# Designing a minibinder for a DUF6916 protein

The target was a DUF6916 domain-containing protein from Azospirillaceae.

Target sequence: MLDIVTRDMFFPHLDKKWVLEDGGGGYLELTLVKADPMHRTKIALVQRMPFLLIFRGPSDKIANEGTYNLSHPIVGTIEGVNVVPTMDLMDPDYPGARYYQVIFC

Starting binder sequence: SLLKYLINILESPEFYTLEQVEKYAEEYIKEKVNELTKEEAKEVFSIVESYYEDYPDDKIVKKVYNILKYRLKEKGLIN

Folding the sequences together gives this model.
């Protein structure tokens, strides 16, 4: 399943809301802010054209590193996605926002 | 994982600034190296070294490499 997911599934939905779910009823609304291919990759476990997503989340609700389901009303649900908190982008329009990365290798 | 966090930065250096790396990535690396075995540290460092070898003039790559190297040496995880 994760090996058939491509960057092009996400790129049309930049700046759109996505939902992260933990399987226990918790959810987090995220905004997709980056969907780019990984042209420099050095990792040995490459399953398809690797790509990177960055999501912006609210300042008052946190997702820890873990495995989640990621969904969008048009794309559907992608299960078993590994999500890693990453650096604040320091956007003055979104002070205190939390950022998350997803890498598909 | 620490490796995935660093790969994001190393693959997209134009997306980030030195200020962001110094403010956020340095603290994250400092915390996460505490969770590594020696074998894991060698693997992460080897991969980050290969980014630096390929992009030695990239200031973001150089900064990540130097931070990681310093923190791994500080913990005795690499020589």
């Amino acid at each position: 399943m994760l090996d058939i997911v491509t960057r092009d599934m996400f790129f049309p939905h930049l700046d759109k809301k996505w939902v992260l779910e933990d399987g226990g009823g918790g959810y987090l609304e995220l905004t997709l802010v980056k969907a780019d291919p990984m042209h420099r990759t050095k990792i040995a476990l490459v399953q398809r054209m690797p790509f990177l997503l960055i999501f912006r989340g609210p300042s008052d609700k946190i997702a820890n590193e873990g495995t989640y389901n990621l969904s969008h009303p048009i794309v559907g649900t992608i299960e078993g996605v590994n999500v890693v908190p990453t650096m604040d982008l320091m956007d003055p329009d979104y002070p205190g926002a939390r950022y998350y990365q997803v890498i598909f290798c | 994982s620490l490796l995935k966090y660093l790969i994001n930065i190393l693959e997209s250096p134009e997306f980030y600034t030195l200020e962001q790396v110094e403010k956020y990535a340095e603290e994250y690396i400092k915390e996460k190296v505490n969770e590594l075995t020696k074998e894991e540290a060698k693997e992460v460092f080897s991969i980050v070294e290969s980014y630096y070898e390929d992009y030695p003039d990239d200031k973001i790559v150089k900064k990540v490499y130097n931070i990681l190297k310093y923190r791994l040496k500080e913990k005795g995880l690499i020589n």

All structures and binding outcomes described here were computed, and none was measured.

## 1. p.Phe15Tyr

The binder's loop residue Phe15, which rested against the target's Lys34 and Leu89, became tyrosine. The variant ranked worse than the parent sequence and could not be placed reliably on the target. The added hydroxyl may have been poorly accommodated here.

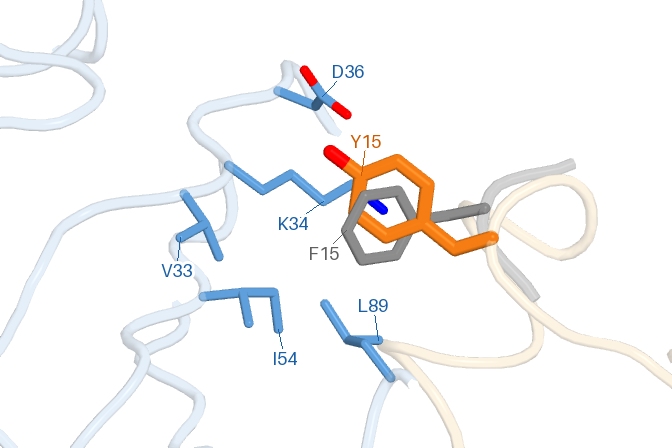
p.Phe15Tyr near target Lys34, Asp36 and Leu89, with the old side chain gray, the new one orange and target residues blue. Each close-up shows one of several predicted models, with close polar atoms joined by dashes; only those that persist from model to model count as bonds in the text.

## 2. p.Gln20Phe

In binder helix 2, Gln20 hydrogen-bonded to the target backbone at Asp88 and Leu89 and touched Leu89 and Met90. Phenylalanine there ranked far worse, with no dependable binding pose. Its ring cannot make the amide's hydrogen bonds, which probably mattered.

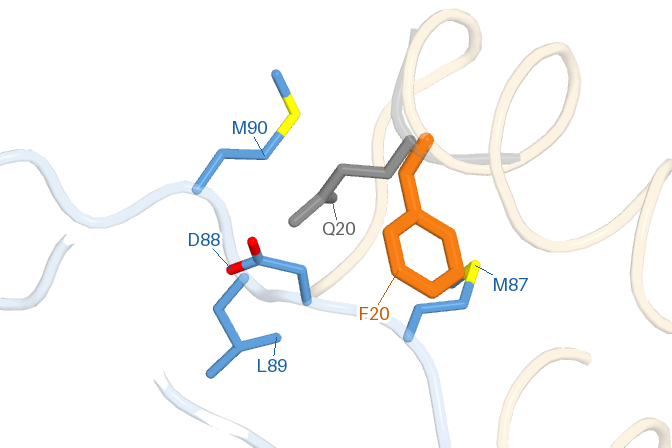
p.Gln20Phe, overlaid on the parent's pose, beside target Asp88, Leu89 and Met90.

## 3. p.Ser12Leu

Leucine replaced Ser12, a binder loop residue that only grazed the target's Lys34 and Leu52. The ranking hardly moved, so serine stayed. Leucine reached target Lys34, Asp36 and Leu52, but apparently this extra contact was not enough.

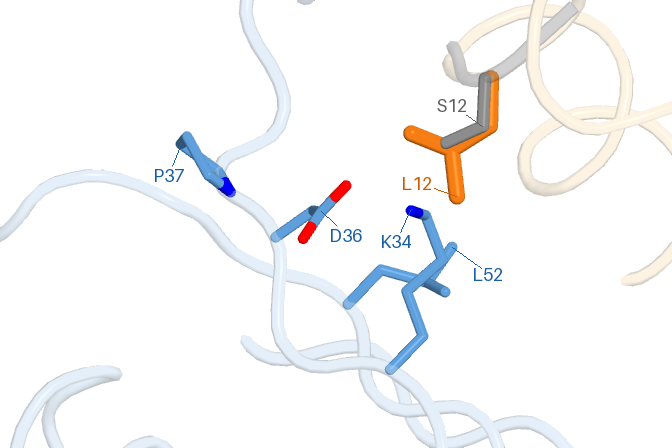
p.Ser12Leu with target Lys34, Asp36 and Leu52.

## 4. p.Tyr24Lys

Tyr24, in binder helix 2, lay against the target's Met87, Asp88 and Met90 and hydrogen-bonded to Asp88. With lysine, the modelled interaction got weaker. Only the Met87 contact survived, and binder Glu19 also lost touch with target Met90. A flexible, charged chain likely covered these methionines less well than a ring.

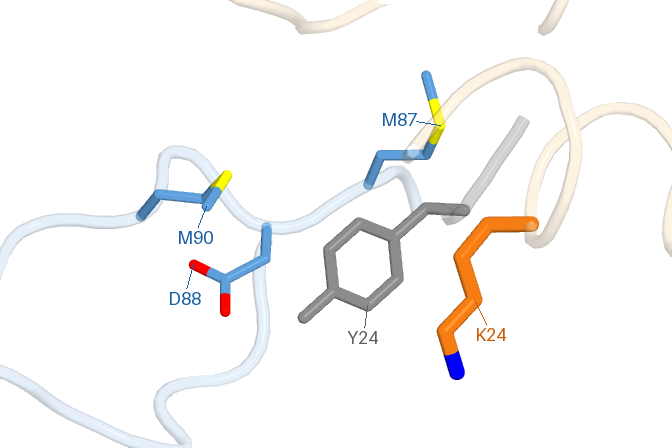
p.Tyr24Lys with target Met87, Asp88 and Met90.

## 5. p.Lys23Glu

This substitution reversed the charge of Lys23, a binder helix 2 residue that just brushed the target's Met90. It was expected to hurt, and the variant's pose was uncertain. So faint an original contact does not explain the result.

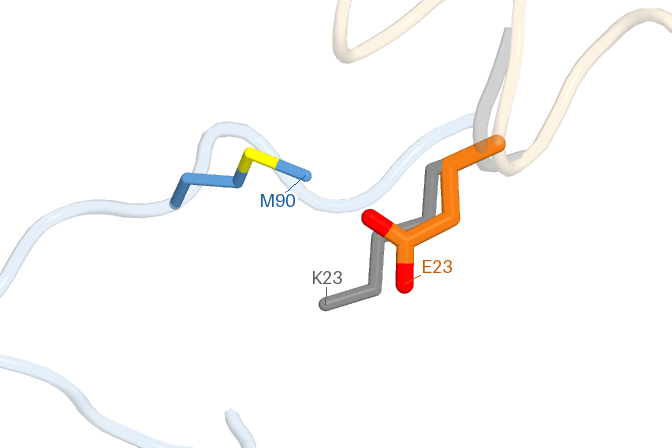
p.Lys23Glu near target Met90.

## 6. p.Tyr51Ile

Binder Tyr51, in helix 3, leaned on the target's Arg40 and was changed to isoleucine. The variant ranked worse. Isoleucine touched target Arg40 and Thr41, while contacts with target Leu52 and Met90 disappeared elsewhere. An aromatic ring can interact favorably with arginine's flat, charged end, which may be what isoleucine lacked.

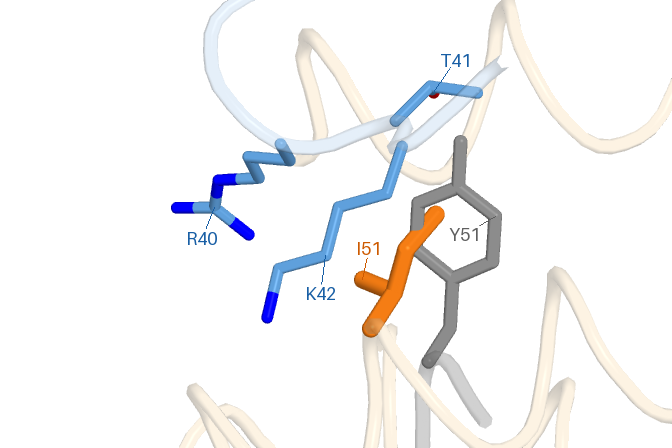
p.Tyr51Ile with target Arg40, Thr41 and Lys42.

## 7. p.Lys4Leu

In binder helix 1, Lys4 hydrogen-bonded to the target's Asn82, touched Val84 and bonded through its backbone to Gln101. Leucine made the modelled interaction much stronger, and this variant became the parent sequence.

The Asn82 bond was gone, while the other contacts remained. Leucine favors helices and carries no charge to shield from water, so it plausibly suited the hydrophobic surface around target Val84 better.

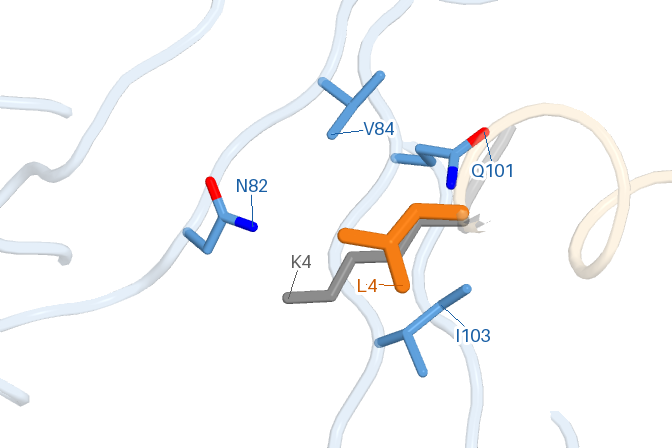
p.Lys4Leu with target Asn82, Val84, Gln101 and Ile103.

## 8. p.Phe15Tyr

Tyrosine replaced binder Phe15 in the Leu4 parent, where the ring still met the target's Lys34 and Leu89. This ranked far worse. Tyr15 kept Lys34 but lost Leu89, and hydrogen bonds gained elsewhere did not compensate. Its hydroxyl found no partner, a possible cost at an interface.

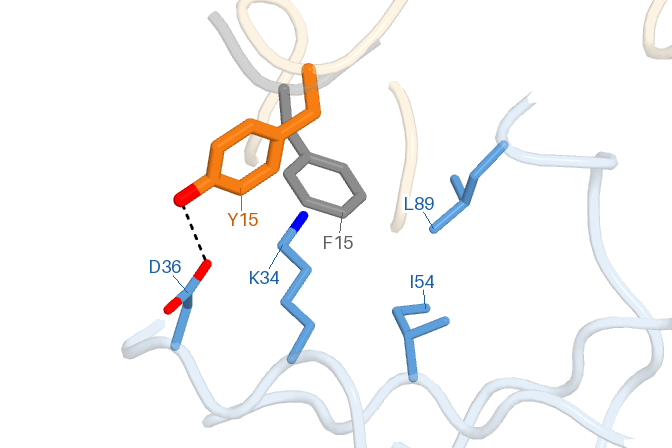
p.Phe15Tyr with target Lys34, Asp36, Ile54 and Leu89.

## 9. p.Tyr5Met

Binder Tyr5, in helix 1, sat against the target's Thr86. Changing it to methionine was expected to hurt considerably. Met5 touched both Thr86 and Met87, but binder Glu19 and Gln20 lost their contacts with target Met90 and Asp88. A rigid ring may have held the binder against this loop better.

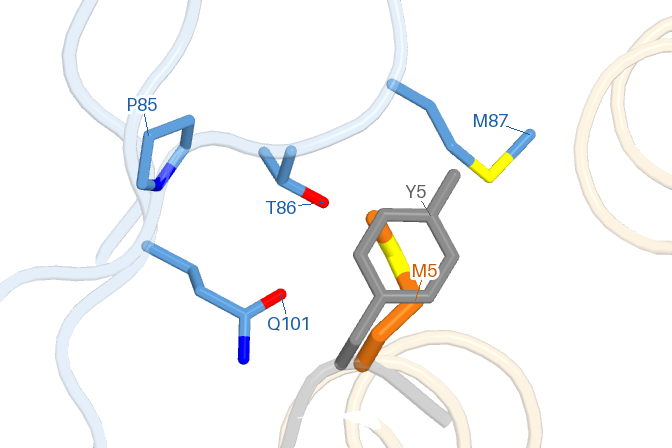
p.Tyr5Met with target Pro85, Thr86 and Met87.

## 10. p.Ile7Leu

Ile7, in binder helix 1, contacted the target's Ile103 and was swapped for its isomer, leucine. The modelled interaction got much weaker. Leu7 only skimmed target Met38 and Ile103, suggesting that the fit depended on where the side chain branched.

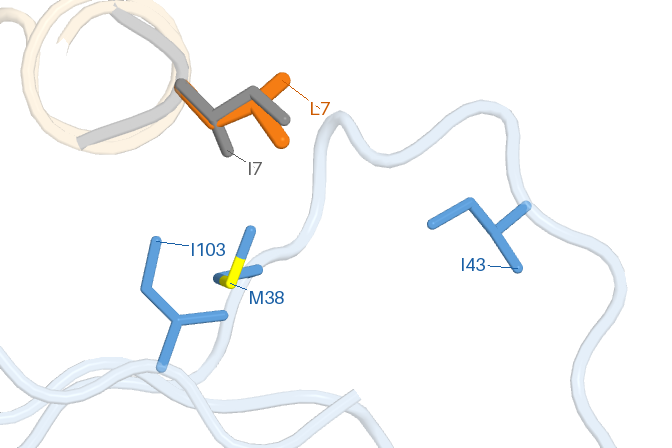
p.Ile7Leu with target Met38, Ile43 and Ile103.

## 11. p.Tyr24Trp

Tryptophan took the place of binder Tyr24, which covered the target's Met87, Asp88 and Met90. The variant ranked worse. Trp24 missed Met90, and binder Gln20 lost its bond to the target's Asp88 backbone. Since lysine had also lost Met90, tyrosine's particular shape seemed to suit this loop.

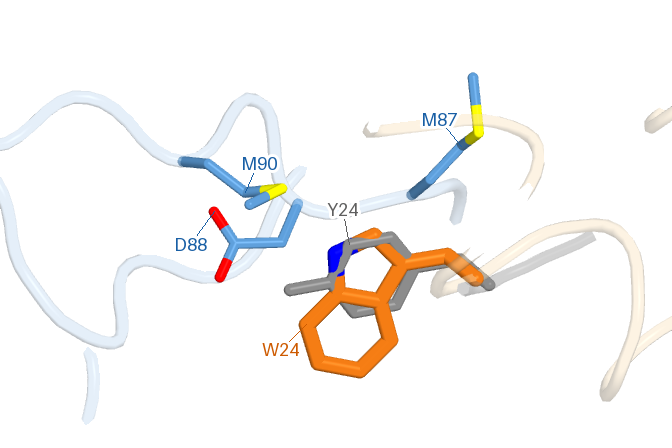
p.Tyr24Trp with target Met87, Asp88 and Met90.

## 12. p.Asp58Gln

The binder's loop residue Asp58 formed a salt bridge with the target's Arg40. Neutral glutamine ranked far worse. It made no lasting contact with the target, and binder Leu10 lost its backbone bond to Arg40. The negative charge probably helped position that arginine.

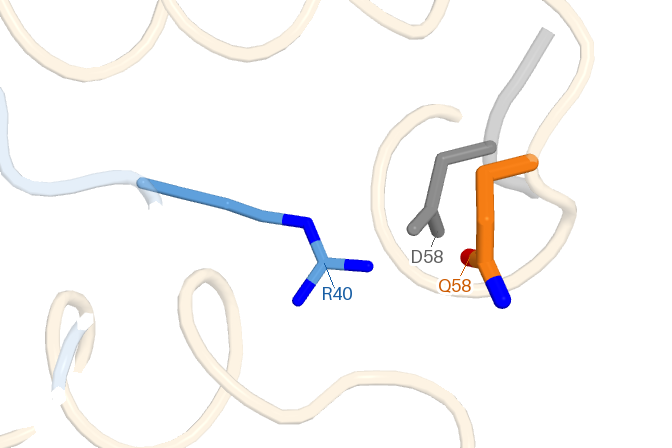
p.Asp58Gln near target Arg40.

## 13. p.Tyr51Glu

Binder Tyr51, lying against the target's Arg40 and Lys42 in this parent, became glutamate. The substitution was expected to hurt badly, and no trustworthy pose emerged. Although glutamate could in principle pair with either positive residue, this result and the isoleucine one suggested a need for the ring.

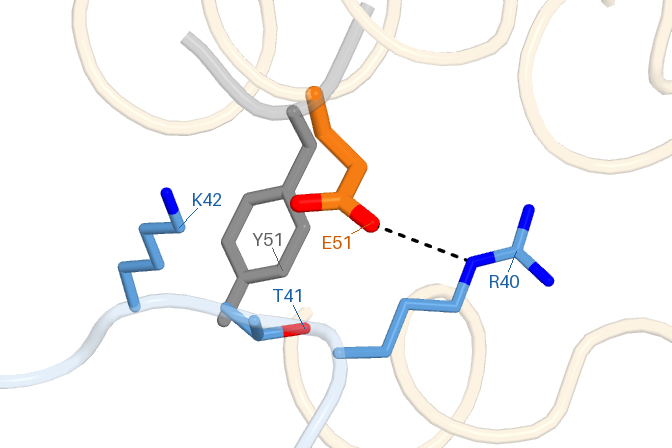
p.Tyr51Glu with target Arg40, Thr41 and Lys42.

## 14. p.Ser12Phe

Binder Ser12, still making only glancing contact with the target's Lys34 and Leu52, became phenylalanine. The modelled interaction got stronger, and the variant became the parent sequence, carrying Leu4 and Phe12.

The ring settled against target Asp36, Met38 and Leu52. Leucine had not reached Met38, so the larger ring may have filled this space better, though the two were tried in different parents. The binder also shifted: Leu4 moved from target Val84 to Ile103, Tyr5 from Thr86 to Val84, and Phe15 left Leu89.

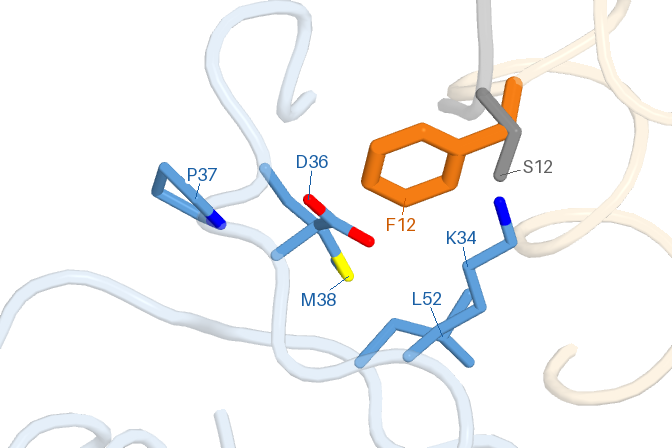
p.Ser12Phe with target Lys34, Asp36, Met38 and Leu52.

## 15. p.Phe15Tyr

Binder Phe15, now against the target's Lys34 and Ile54, was again changed to tyrosine. The variant ranked about level with the parent sequence and was not kept. Tyr15 preserved both contacts and hydrogen-bonded to target Asp36. With Phe12 nearby, the hydroxyl had a partner, perhaps offsetting its earlier cost.

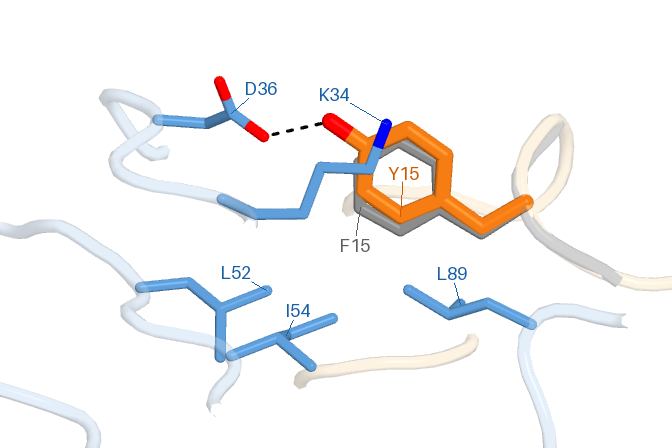
p.Phe15Tyr with target Lys34, Asp36 and Ile54.

## 16. p.Lys32Arg

In binder helix 2, Lys32 made a salt bridge with the target's Glu65. Arginine left the modelled interaction essentially unchanged, and lysine stayed. The bridge persisted, so either positive side chain appeared to serve.

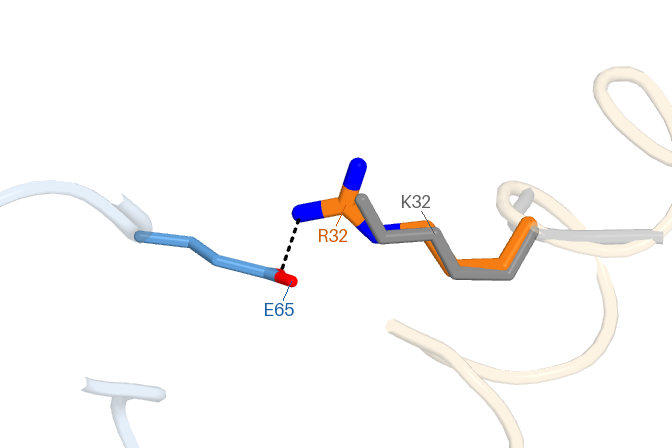
p.Lys32Arg near target Glu65.

## 17. p.Tyr5Trp

Binder Tyr5, now touching the target's Val84, became tryptophan. This was expected neither to help nor to hurt, and the parent sequence stood. Trp5 contacted target Thr86 and Met87 instead, while binder Tyr28 and Lys32 let go of target Glu65. Gains and losses may have balanced, with the ring supplying a rigidity that methionine lacked.

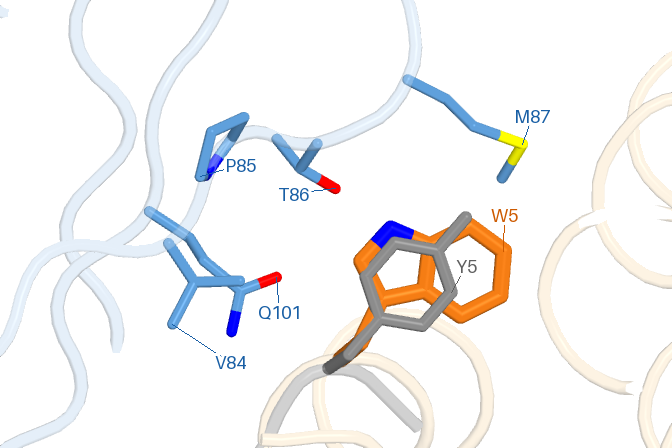
p.Tyr5Trp with target Val84, Thr86 and Met87.

## 18. p.Tyr16Leu

Leucine replaced Tyr16, a binder loop residue spanning the target's Met87 and Leu89. The variant ranked far worse. Leu16 kept only Met87, and despite some new contacts elsewhere, binder Tyr5, Ile7 and Phe15 lost theirs with target Val84, Met38 and Ile54. Leucine was probably too small to bridge the patch.

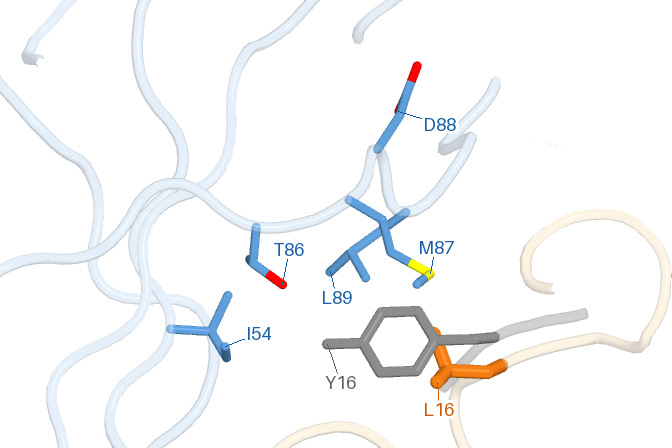
p.Tyr16Leu with target Met87, Asp88 and Leu89.

## What this target wants from a binder

The best design combined p.Lys4Leu and p.Ser12Phe. It ranked far better than the start, and its interface was predicted with confidence.

Final binder sequence: SLLLYLINILEFPEFYTLEQVEKYAEEYIKEKVNELTKEEAKEVFSIVESYYEDYPDDKIVKKVYNILKYRLKEKGLIN

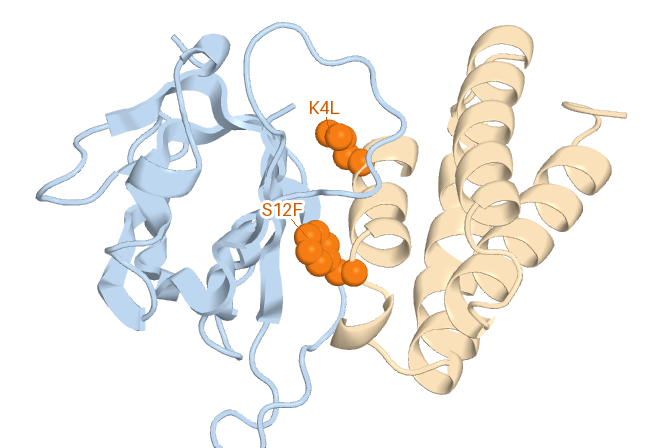
The final complex, with the target pale blue, the binder pale orange and the side chains changed from the start as orange spheres.

The predictions favored well-fitted hydrophobic side chains in and just after binder helix 1: leucine at 4 and isoleucine at 7 against target Ile103, and phenylalanine at 12 against Met38 and Leu52. Along the target's stretch from Val84 to Met90, they favored an aromatic ring at binder position 5, tyrosines at 16 and 24, and glutamine at 20 to bond with the backbone.

Target Arg40 was the polar center of the modelled interface, best served by binder Tyr51 and negatively charged Asp58. Binder Asn8 and Glu11 supplied hydrogen bonds to target Thr86 and Gln101 and to the His39–Thr41 backbone, respectively, but were never varied. At binder position 32, lysine or arginine suited target Glu65.

The predictions argued against replacing the binder's interface tyrosines with non-aromatic residues, enlarging Tyr24, rebranching Ile7, trading Gln20 for a hydrophobic ring, neutralizing Asp58 or reversing the charge of Lys23. Phenylalanine was the safer choice at binder position 15, where tyrosine was tolerated only alongside Phe12.